User: The target is the prophage-encoded Holliday junction resolvase RusA from Xanthomonadales: MEGATLVASIHLPLEPVPASRPRVTTYGTYYQKTYTAWMAKAKKLLGAGNLTFHAKTPLFVVVESVSTKARTSKLTYPRYDVDNSAKAVLDIVTKVTGWWHDDDQIILLTSSKRFAAKGEAAHSNVHIYRCD

The starting binder is a nanobody, numbered sequentially: EVQLVESGGGVVQPGGSLRLSCAASGSTLSGYAMAWYRQAPGKQRELVALIANPRTIISADSVKGRFTISRVNAKDTVYLQMNSLRPEDTALYYCYMYEPTFISLKQYWGQGTLVTVSS

This is the structural model for those sequences.
């Protein structure tokens, strides 16, 4: 990555949960509670670390989501939208940690999702690069 | 080299209690979050409880109110007190230590200690 320097990474050892508005369906309230519970845990964990970027600093951000796979599942990838899993993490960093002034500073966002390997626990990683 | 060594596993009847310990060597606990994970046969490894500092504790819903995580930094040791044990708590329990904010991720796993809950 020319012109960008890794300045910090965050490891969040929680099952990824996509950010979404509640679905008004038979199952809508279920997703809302799951996201709310995830946010509460993520807020607690991210409050343990401190980082502050200048309000006008351009940032490149990489979000990696690693999800558990049900034993009986035949899926080859997690079903949630990869941009919504990134949004969940970015919302917590922006609104809770205050590490960056506004997420409009992010000029490049990469988001990926996969299943955990055997022996691997579910998590998210966030890698933050300063654009030089 | 950092090593995590778990102890305290064993066989216990339903409703019983066990206390797991995890001692870190080669590093202090300062700056790290500590956690217990468990993995039952045929299941994925799951977070049981995590402690970043005395005020930051997370527990899985399935163990809330029954399991308590604590740490003693002066001893570089983290504990899991397990009460009201149930057969579904049977699993290999792993100690985990990681750096929440990092340049190069430093994370460590113990070898695991077996907990069996059966009559």
């Amino acid at each position: 990555m020319e012109g960008a320097t890794l300045v910090a990474s965050i490891h969040l050892p929680l099952e990824p949960v996509p950010a979404s508005r509640p679905r008004v369906t038979t199952y809508g309230t279920y997703y809302q509670k799951t996201y709310t519970a995830w946010m509460a845990k993520a807020k607690k964990l991210l409050g343990a670390g401190n980082l502050t970027f200048h309000a006008k600093t351009p940032l490149f951000v990489v979000v990696e989501s690693v999800s558990t796979k049900a034993r009986t599942s035949k899926l080859t990838y997690p079903r949630y939208d990869v941009d919504n899993s990134a949004k969940a993490v970015l919302d917590i960093v922006t609104k809770v940690t205050g590490w960056w002034h506004d997420d409009d500073q992010i000029i490049l966002l990469t988001s990926s999702k996969r299943f955990a390997a055997k022996g691997e626990a579910a998590h998210s990683n966030v890698h933050i690069y300063r654009c030089d | 080299e950092v090593q995590l060594v778990e102890s305290g596993g064993g066989v216990v009847q339903p409703g019983g209690s066990l206390r797991l310990s995890c001692a870190a060597s080669g590093s202090t606990l300062s700056g790290y979050a500590m956690a217990w994970y468990r993995q039952a046969p045929g299941k994925q490894r799951e977070l049981v409880a995590l402690i970043a500092n005395p005020r930051t504790i997370i527990s899985a819903d399935s163990v809330k109110g029954r399991f308590t995580i604590s740490r003693v930094n002066a001893k570089d040791t983290v504990y899991l007190q397990m009460n009201s044990l149930r057969p579904e708590d049977t699993a290999l329990y792993y100690c985990y230590m990681y750096e929440p904010t990092f340049i190069s991720l430093k994370q460590y796993w113990g070898q695991g200690t077996l907990v069996t809950v059966s009559s």

Where does it sit?

Expert: Its CDR3 runs along the target strand carrying Ser9 to His11, its CDR2 meets the helix bearing Lys44 and Leu45, and its framework reaches loops near Thr68 and Ala121. All structures and effects of sequence changes here are computed, not measured.

User: The first round is N53R, F102I and L105F. Binder Asn53 grazes target Ala48, and Leu105 touches His11. Phe102 pairs backbones with target Ser9 and covers Ser9, Ile10, His11 and His127. Enhancing, neutral or detrimental?

Expert: Strongly detrimental, as predicted. No reliable pose emerges, and no single swap can be blamed.

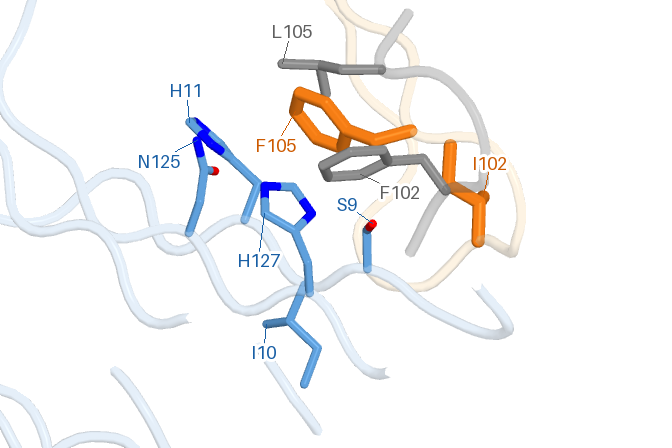
F102I and L105F near target Ser9, Ile10 and His11, with old side chains gray, new ones orange and the target blue. In every panel, a dashed line is a polar contact in that particular model; the discussion ignores those that don't recur across predictions.

User: Y96G and Y98L? Binder Tyr96 hydrogen-bonds to target His11, and Tyr98 rests on His11 and Pro13. Keep, cut or indifferent?

Expert: Cut; predicted binding falls sharply. The placement becomes uncertain, perhaps because two rings around His11 disappear.

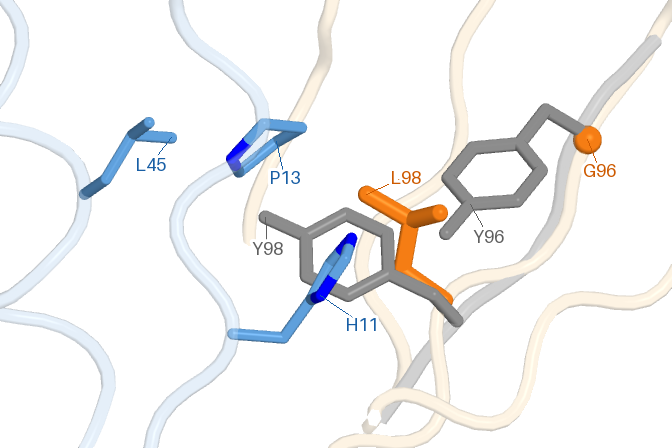
Y96G and Y98L overlaid on the baseline pose, by target His11 and Pro13.

User: L50M changes a contact with target Leu45, and Y98Q the ring on His11 and Pro13. Is this predicted to bind better?

Expert: No, much worse, with no dependable pose. Flexible, polar glutamine may be a poor substitute for a flat ring.

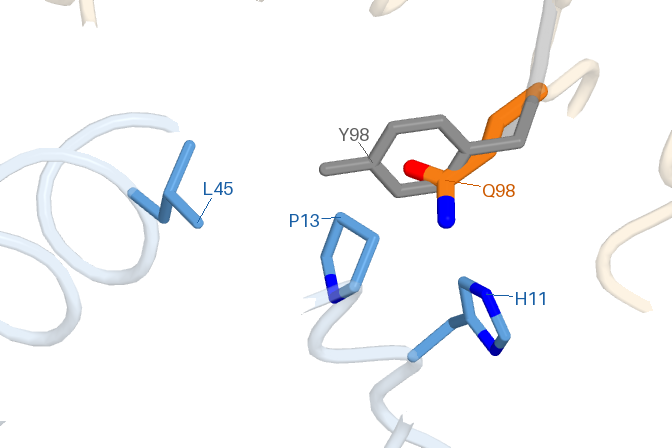
Y98Q overlaid on the baseline pose, by target His11, Pro13 and Leu45.

User: Binder Pro100 and Phe102 pair backbones with target His11 and Ser9. Do P100H and F102H weaken binding, as my colleague thinks?

Expert: Yes, the prediction is weaker. Both backbone bonds survive and binder His100 reaches target Leu45, but His102 loses the phenylalanine's packing, a possible cost.

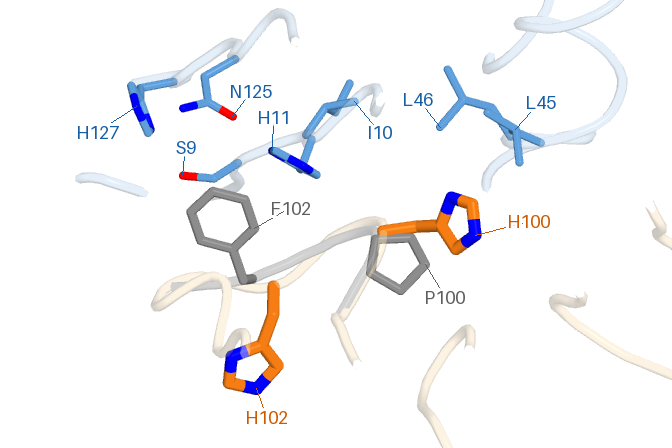
P100H and F102H near target Ser9, His11 and Leu45.

User: T101I and Q107D? Binder Thr101 skims target Ala8, Ser9, Leu51 and Trp99, and Gln107 skims His11. Tighter, looser or the same?

Expert: Predicted about the same, so neither is kept. Binder Ile101 settles against target Trp99, while Asp107 makes no lasting contact. The effects may be small or may cancel.

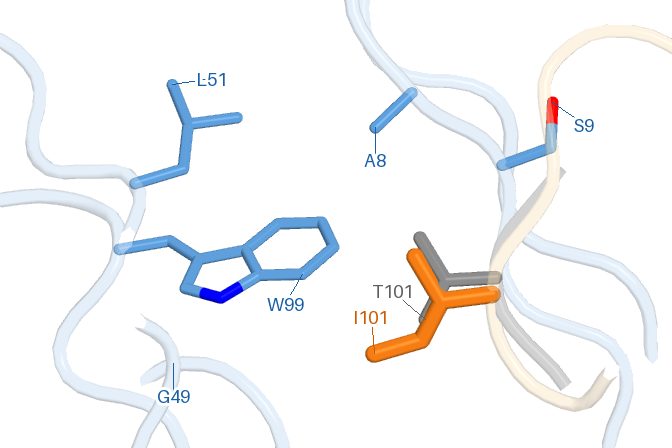
T101I near target Leu51 and Trp99.

User: Binder Thr56 leans on target Lys44, and Phe102 covers the strand. After T56N and F102T, how well does it bind?

Expert: Less well, by prediction. Binder Asn56 gains a hydrogen bond to the target's Lys44 backbone, but Thr102 keeps only its backbone pairing. The lost packing may outweigh the gain.

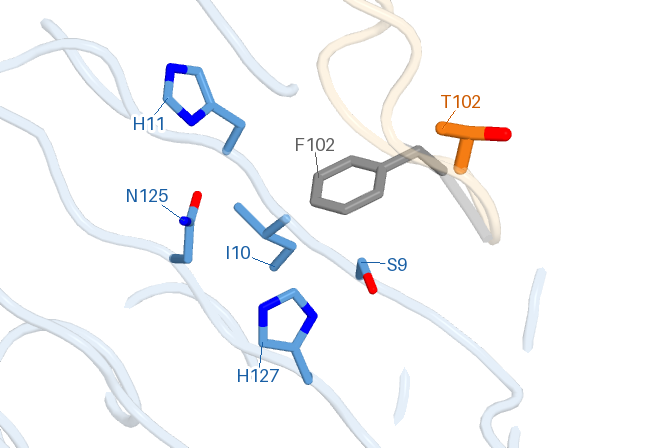
F102T near target Ser9, Ile10 and His11.

User: Y96S and F102L replace the tyrosine bonded to target His11 and that same phenylalanine. How would you classify them?

Expert: Predicted to be very detrimental. No convincing complex forms; serine is probably too short to reach His11 as tyrosine does.

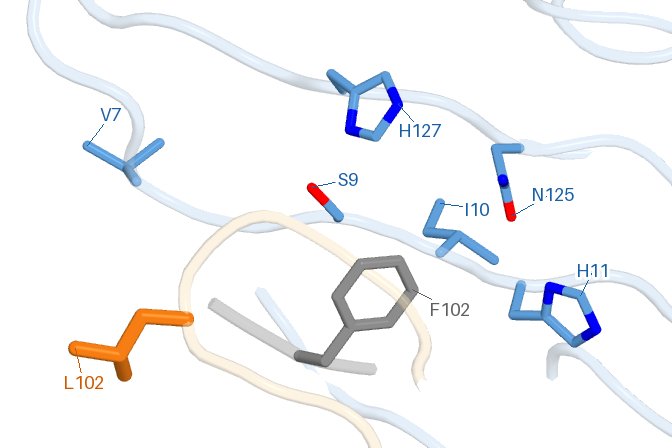
F102L overlaid on the baseline pose, by target Ser9, His11 and His127.

User: Your call on I57P and S59L? Binder Ile57 and Ser59 only brush target Lys44 and Lys41, respectively.

Expert: Cut; computed binding is far worse, and the pose is unresolved. Such faint contacts don't explain it, though proline could distort the binder's backbone.

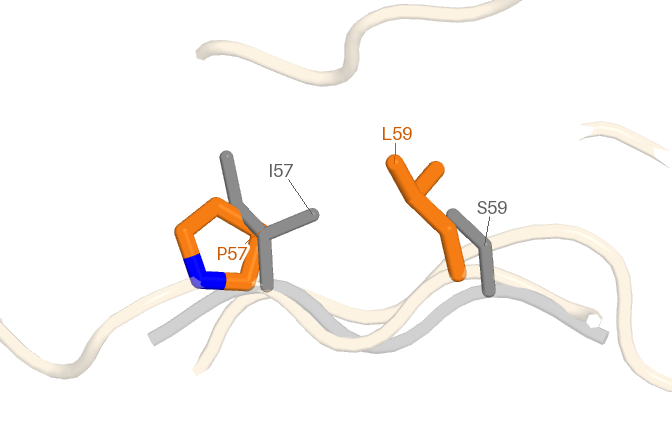
I57P and S59L, with no target residue close enough to draw.

User: T101I and F102G alter the threonine near target Trp99 and the ring over the strand. Is this a better binder?

Expert: Yes, predicted better, and it becomes the baseline. Binder Ile101 meets target Trp99, Gly102 keeps the Ser9 bond, and Leu105 spreads onto Ser9 and Ile10. Glycine may let the loop settle closer, so lost ring packing cannot alone explain the earlier setbacks. T101I brought no gain alongside Q107D, which hints at glycine or the combination.

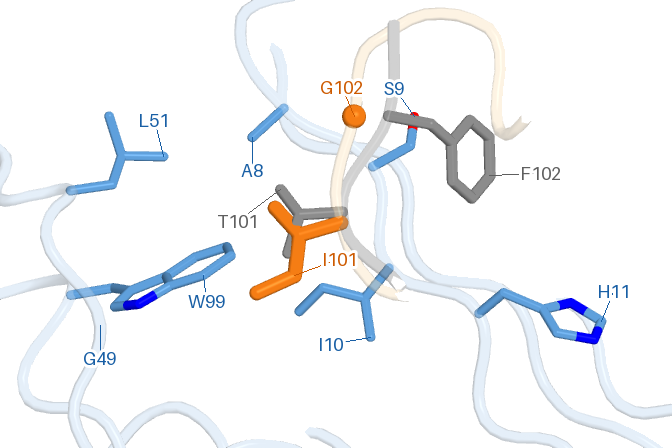
T101I and F102G near target Ser9, Ile10 and Trp99.

User: Binder Ile57 now has a backbone hydrogen bond with target Lys44, Pro100 pairs with His11, and Leu105 spans Ser9 to His11. Is my colleague right that I57F, P100E and L105F bind more poorly?

Expert: Yes, far more poorly in the prediction, without a trustworthy pose. Losing proline might loosen the loop, but the swaps can't be separated.

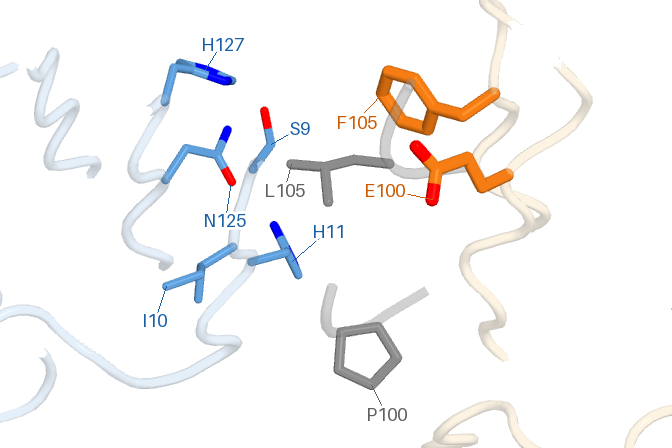
P100E and L105F overlaid on the baseline pose, by target Ser9, Ile10 and His11.

User: Your verdict on Y98R and G102L, at the ring on target His11 and Pro13 and the glycine paired with Ser9?

Expert: Predicted much looser, with no settled placement. Arginine puts charge on a largely nonpolar patch, and leucine may crowd the loop.

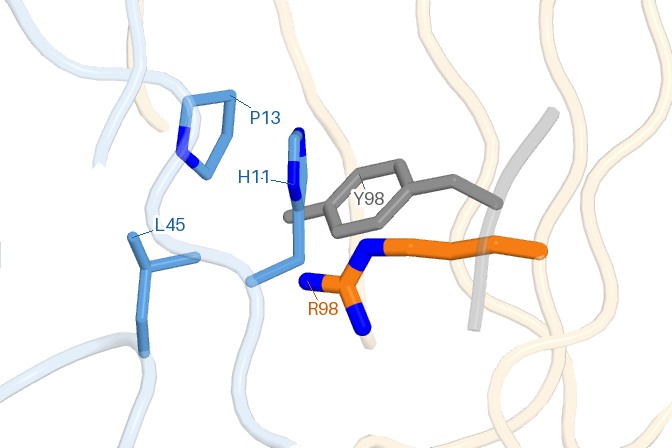
Y98R near target His11, Pro13 and Leu45.

User: Binder Gly102 bonds to target Ser9, and Leu105 lies along Ser9 to His11. How is binding after G102Q and L105F?

Expert: Probably far poorer. Binder Gln102 retains the backbone bond, but Phe105 touches only target His11. The added bulk seems to spoil the fit along the strand.

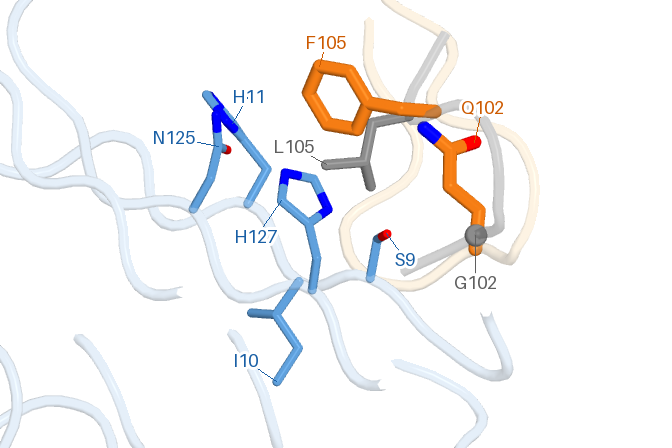
G102Q and L105F near target Ser9, Ile10 and His11.

User: L50M and Y96R change contacts with target Leu45 and His11, respectively. What class of effect?

Expert: Severely detrimental, as modelled. No clear pose remains; flexible chains may hold these spots less well than leucine and tyrosine.

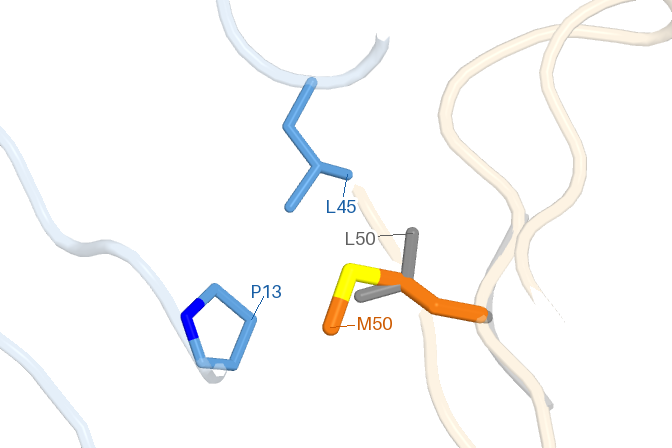
L50M overlaid on the baseline pose, by target Pro13 and Leu45.

User: A52T, Y98F and Q107K? Binder Ala52 and Gln107 have no stable contacts, and Tyr98 sits on target His11 and Pro13. Keep or cut?

Expert: Keep; predicted binding improves, making this the baseline. Binder Thr52 and Phe98 both reach target Leu45, while Lys107 and Tyr96 pack against His11. Dropping the hydroxyl may suit the ring's greasy surroundings, though all three swaps share the credit.

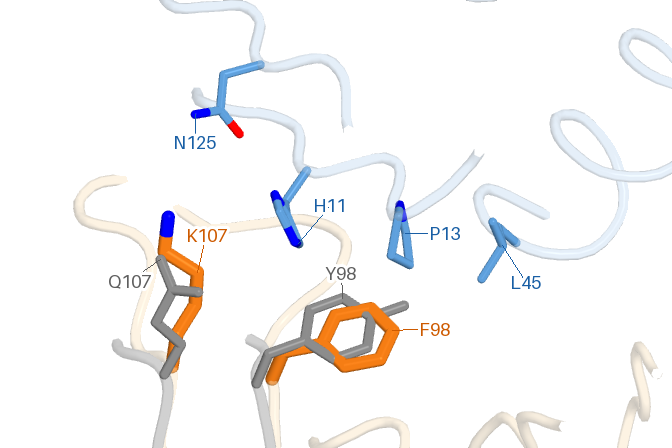
Y98F and Q107K near target His11, Pro13 and Leu45.

User: Binder Pro54 makes no regular contact, while Ile58 lies on target Lys41, Lys44 and Leu45. Do P54A and I58E give a better binder?

Expert: No, predicted comparable, so the baseline stands. Binder Ala54 stays clear. Glu58 forms a salt bridge with target Lys44 but leaves Leu45, plausibly an even trade.

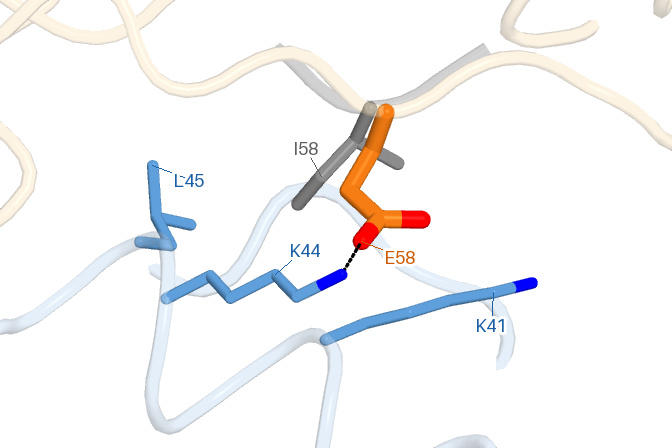
I58E near target Lys41, Lys44 and Leu45.

User: Binder Phe98 touches target His11, Pro13 and Leu45, and Ile101 now touches Leu46, Leu51 and Trp99. My colleague expects F98W and I101V to weaken binding. True?

Expert: Yes, predicted binding drops steeply and the pose is in doubt. Tryptophan may overfill one site while valine underfills the other.

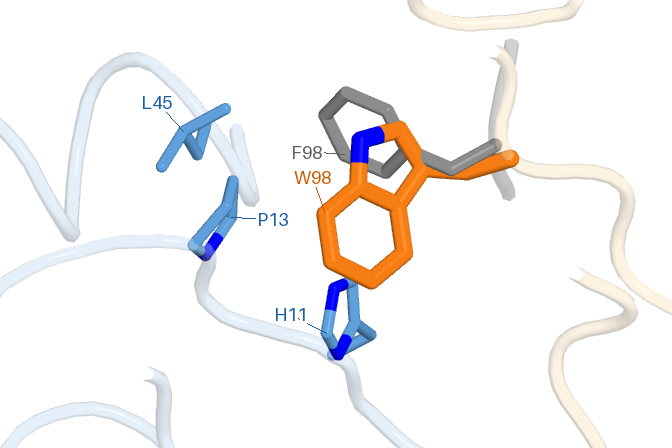
F98W overlaid on the baseline pose, by target His11, Pro13 and Leu45.

User: T52S, G102I and K107Q affect contacts with target Leu45, Ser9 and His11, respectively. Tighter, looser or the same?

Expert: Much looser in the model, with no credible pose. Two packing side chains change, and isoleucine may hinder the loop where glycine fits.

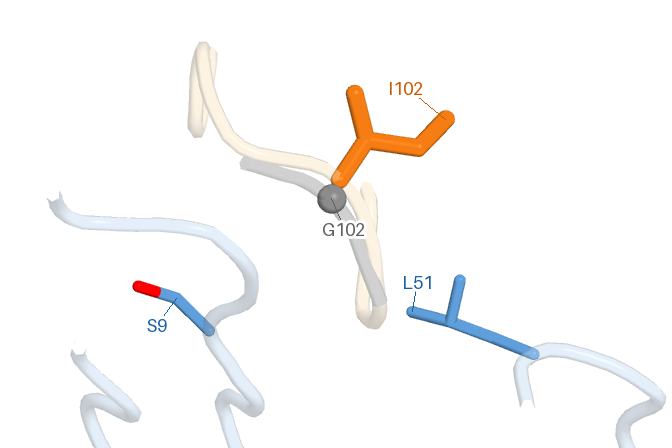
G102I near target Ser9 and Leu51.

User: F98N replaces the ring by target His11, and I103E a residue that touches Leu6 and hydrogen-bonds through its backbone to Ser9. How well does this bind?

Expert: Probably far less well. No firm pose is found, likely because polar groups replace two hydrophobic contacts.

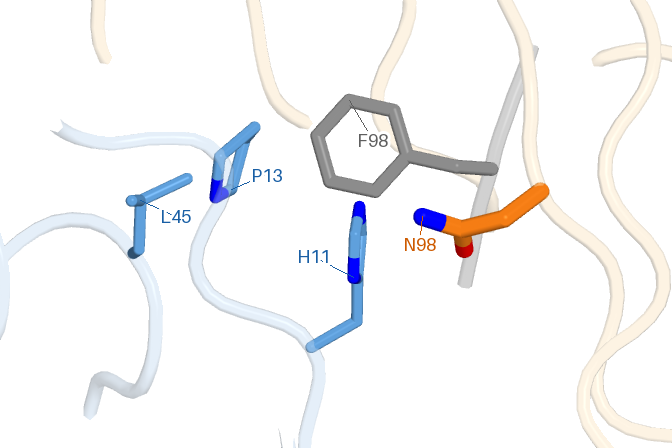
F98N overlaid on the baseline pose, by target His11, Pro13 and Leu45.

User: Which design is best overall?

Expert: The one carrying A52T, Y98F, T101I, F102G and Q107K, with a confidently modelled interface and far better predicted binding than the start: EVQLVESGGGVVQPGGSLRLSCAASGSTLSGYAMAWYRQAPGKQRELVALITNPRTIISADSVKGRFTISRVNAKDTVYLQMNSLRPEDTALYYCYMFEPIGISLKKYWGQGTLVTVSS

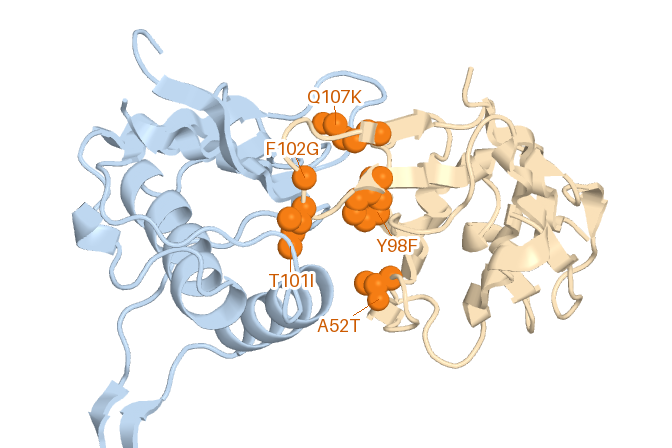
The final complex, with the target pale blue, the binder pale orange and changed side chains as orange spheres.

User: What does this target want from a binder?

Expert: The predictions favor a CDR3 that pairs backbones with target Ser9 and His11, through binder Gly102 and Pro100. Around that pairing, they favor hydrophobic side chains of the right size: binder Phe98 on target His11, Pro13 and Leu45, Ile101 on Leu46, Leu51 and Trp99, Ile103 on Leu6, and Leu105 along the strand.

Binder Tyr96 and Lys107 also hold target His11, while Leu50, Thr52 and Ile58 cover Leu45. Glutamate appears tolerated at binder position 58, beside the target's lysines.

The predictions disfavor losing Tyr96, nonaromatic or oversized residues at 98, bulk at 102 once glycine is in place, phenylalanine at 105 and methionine at 50. Every round combines swaps, so these preferences for individual positions remain inferences.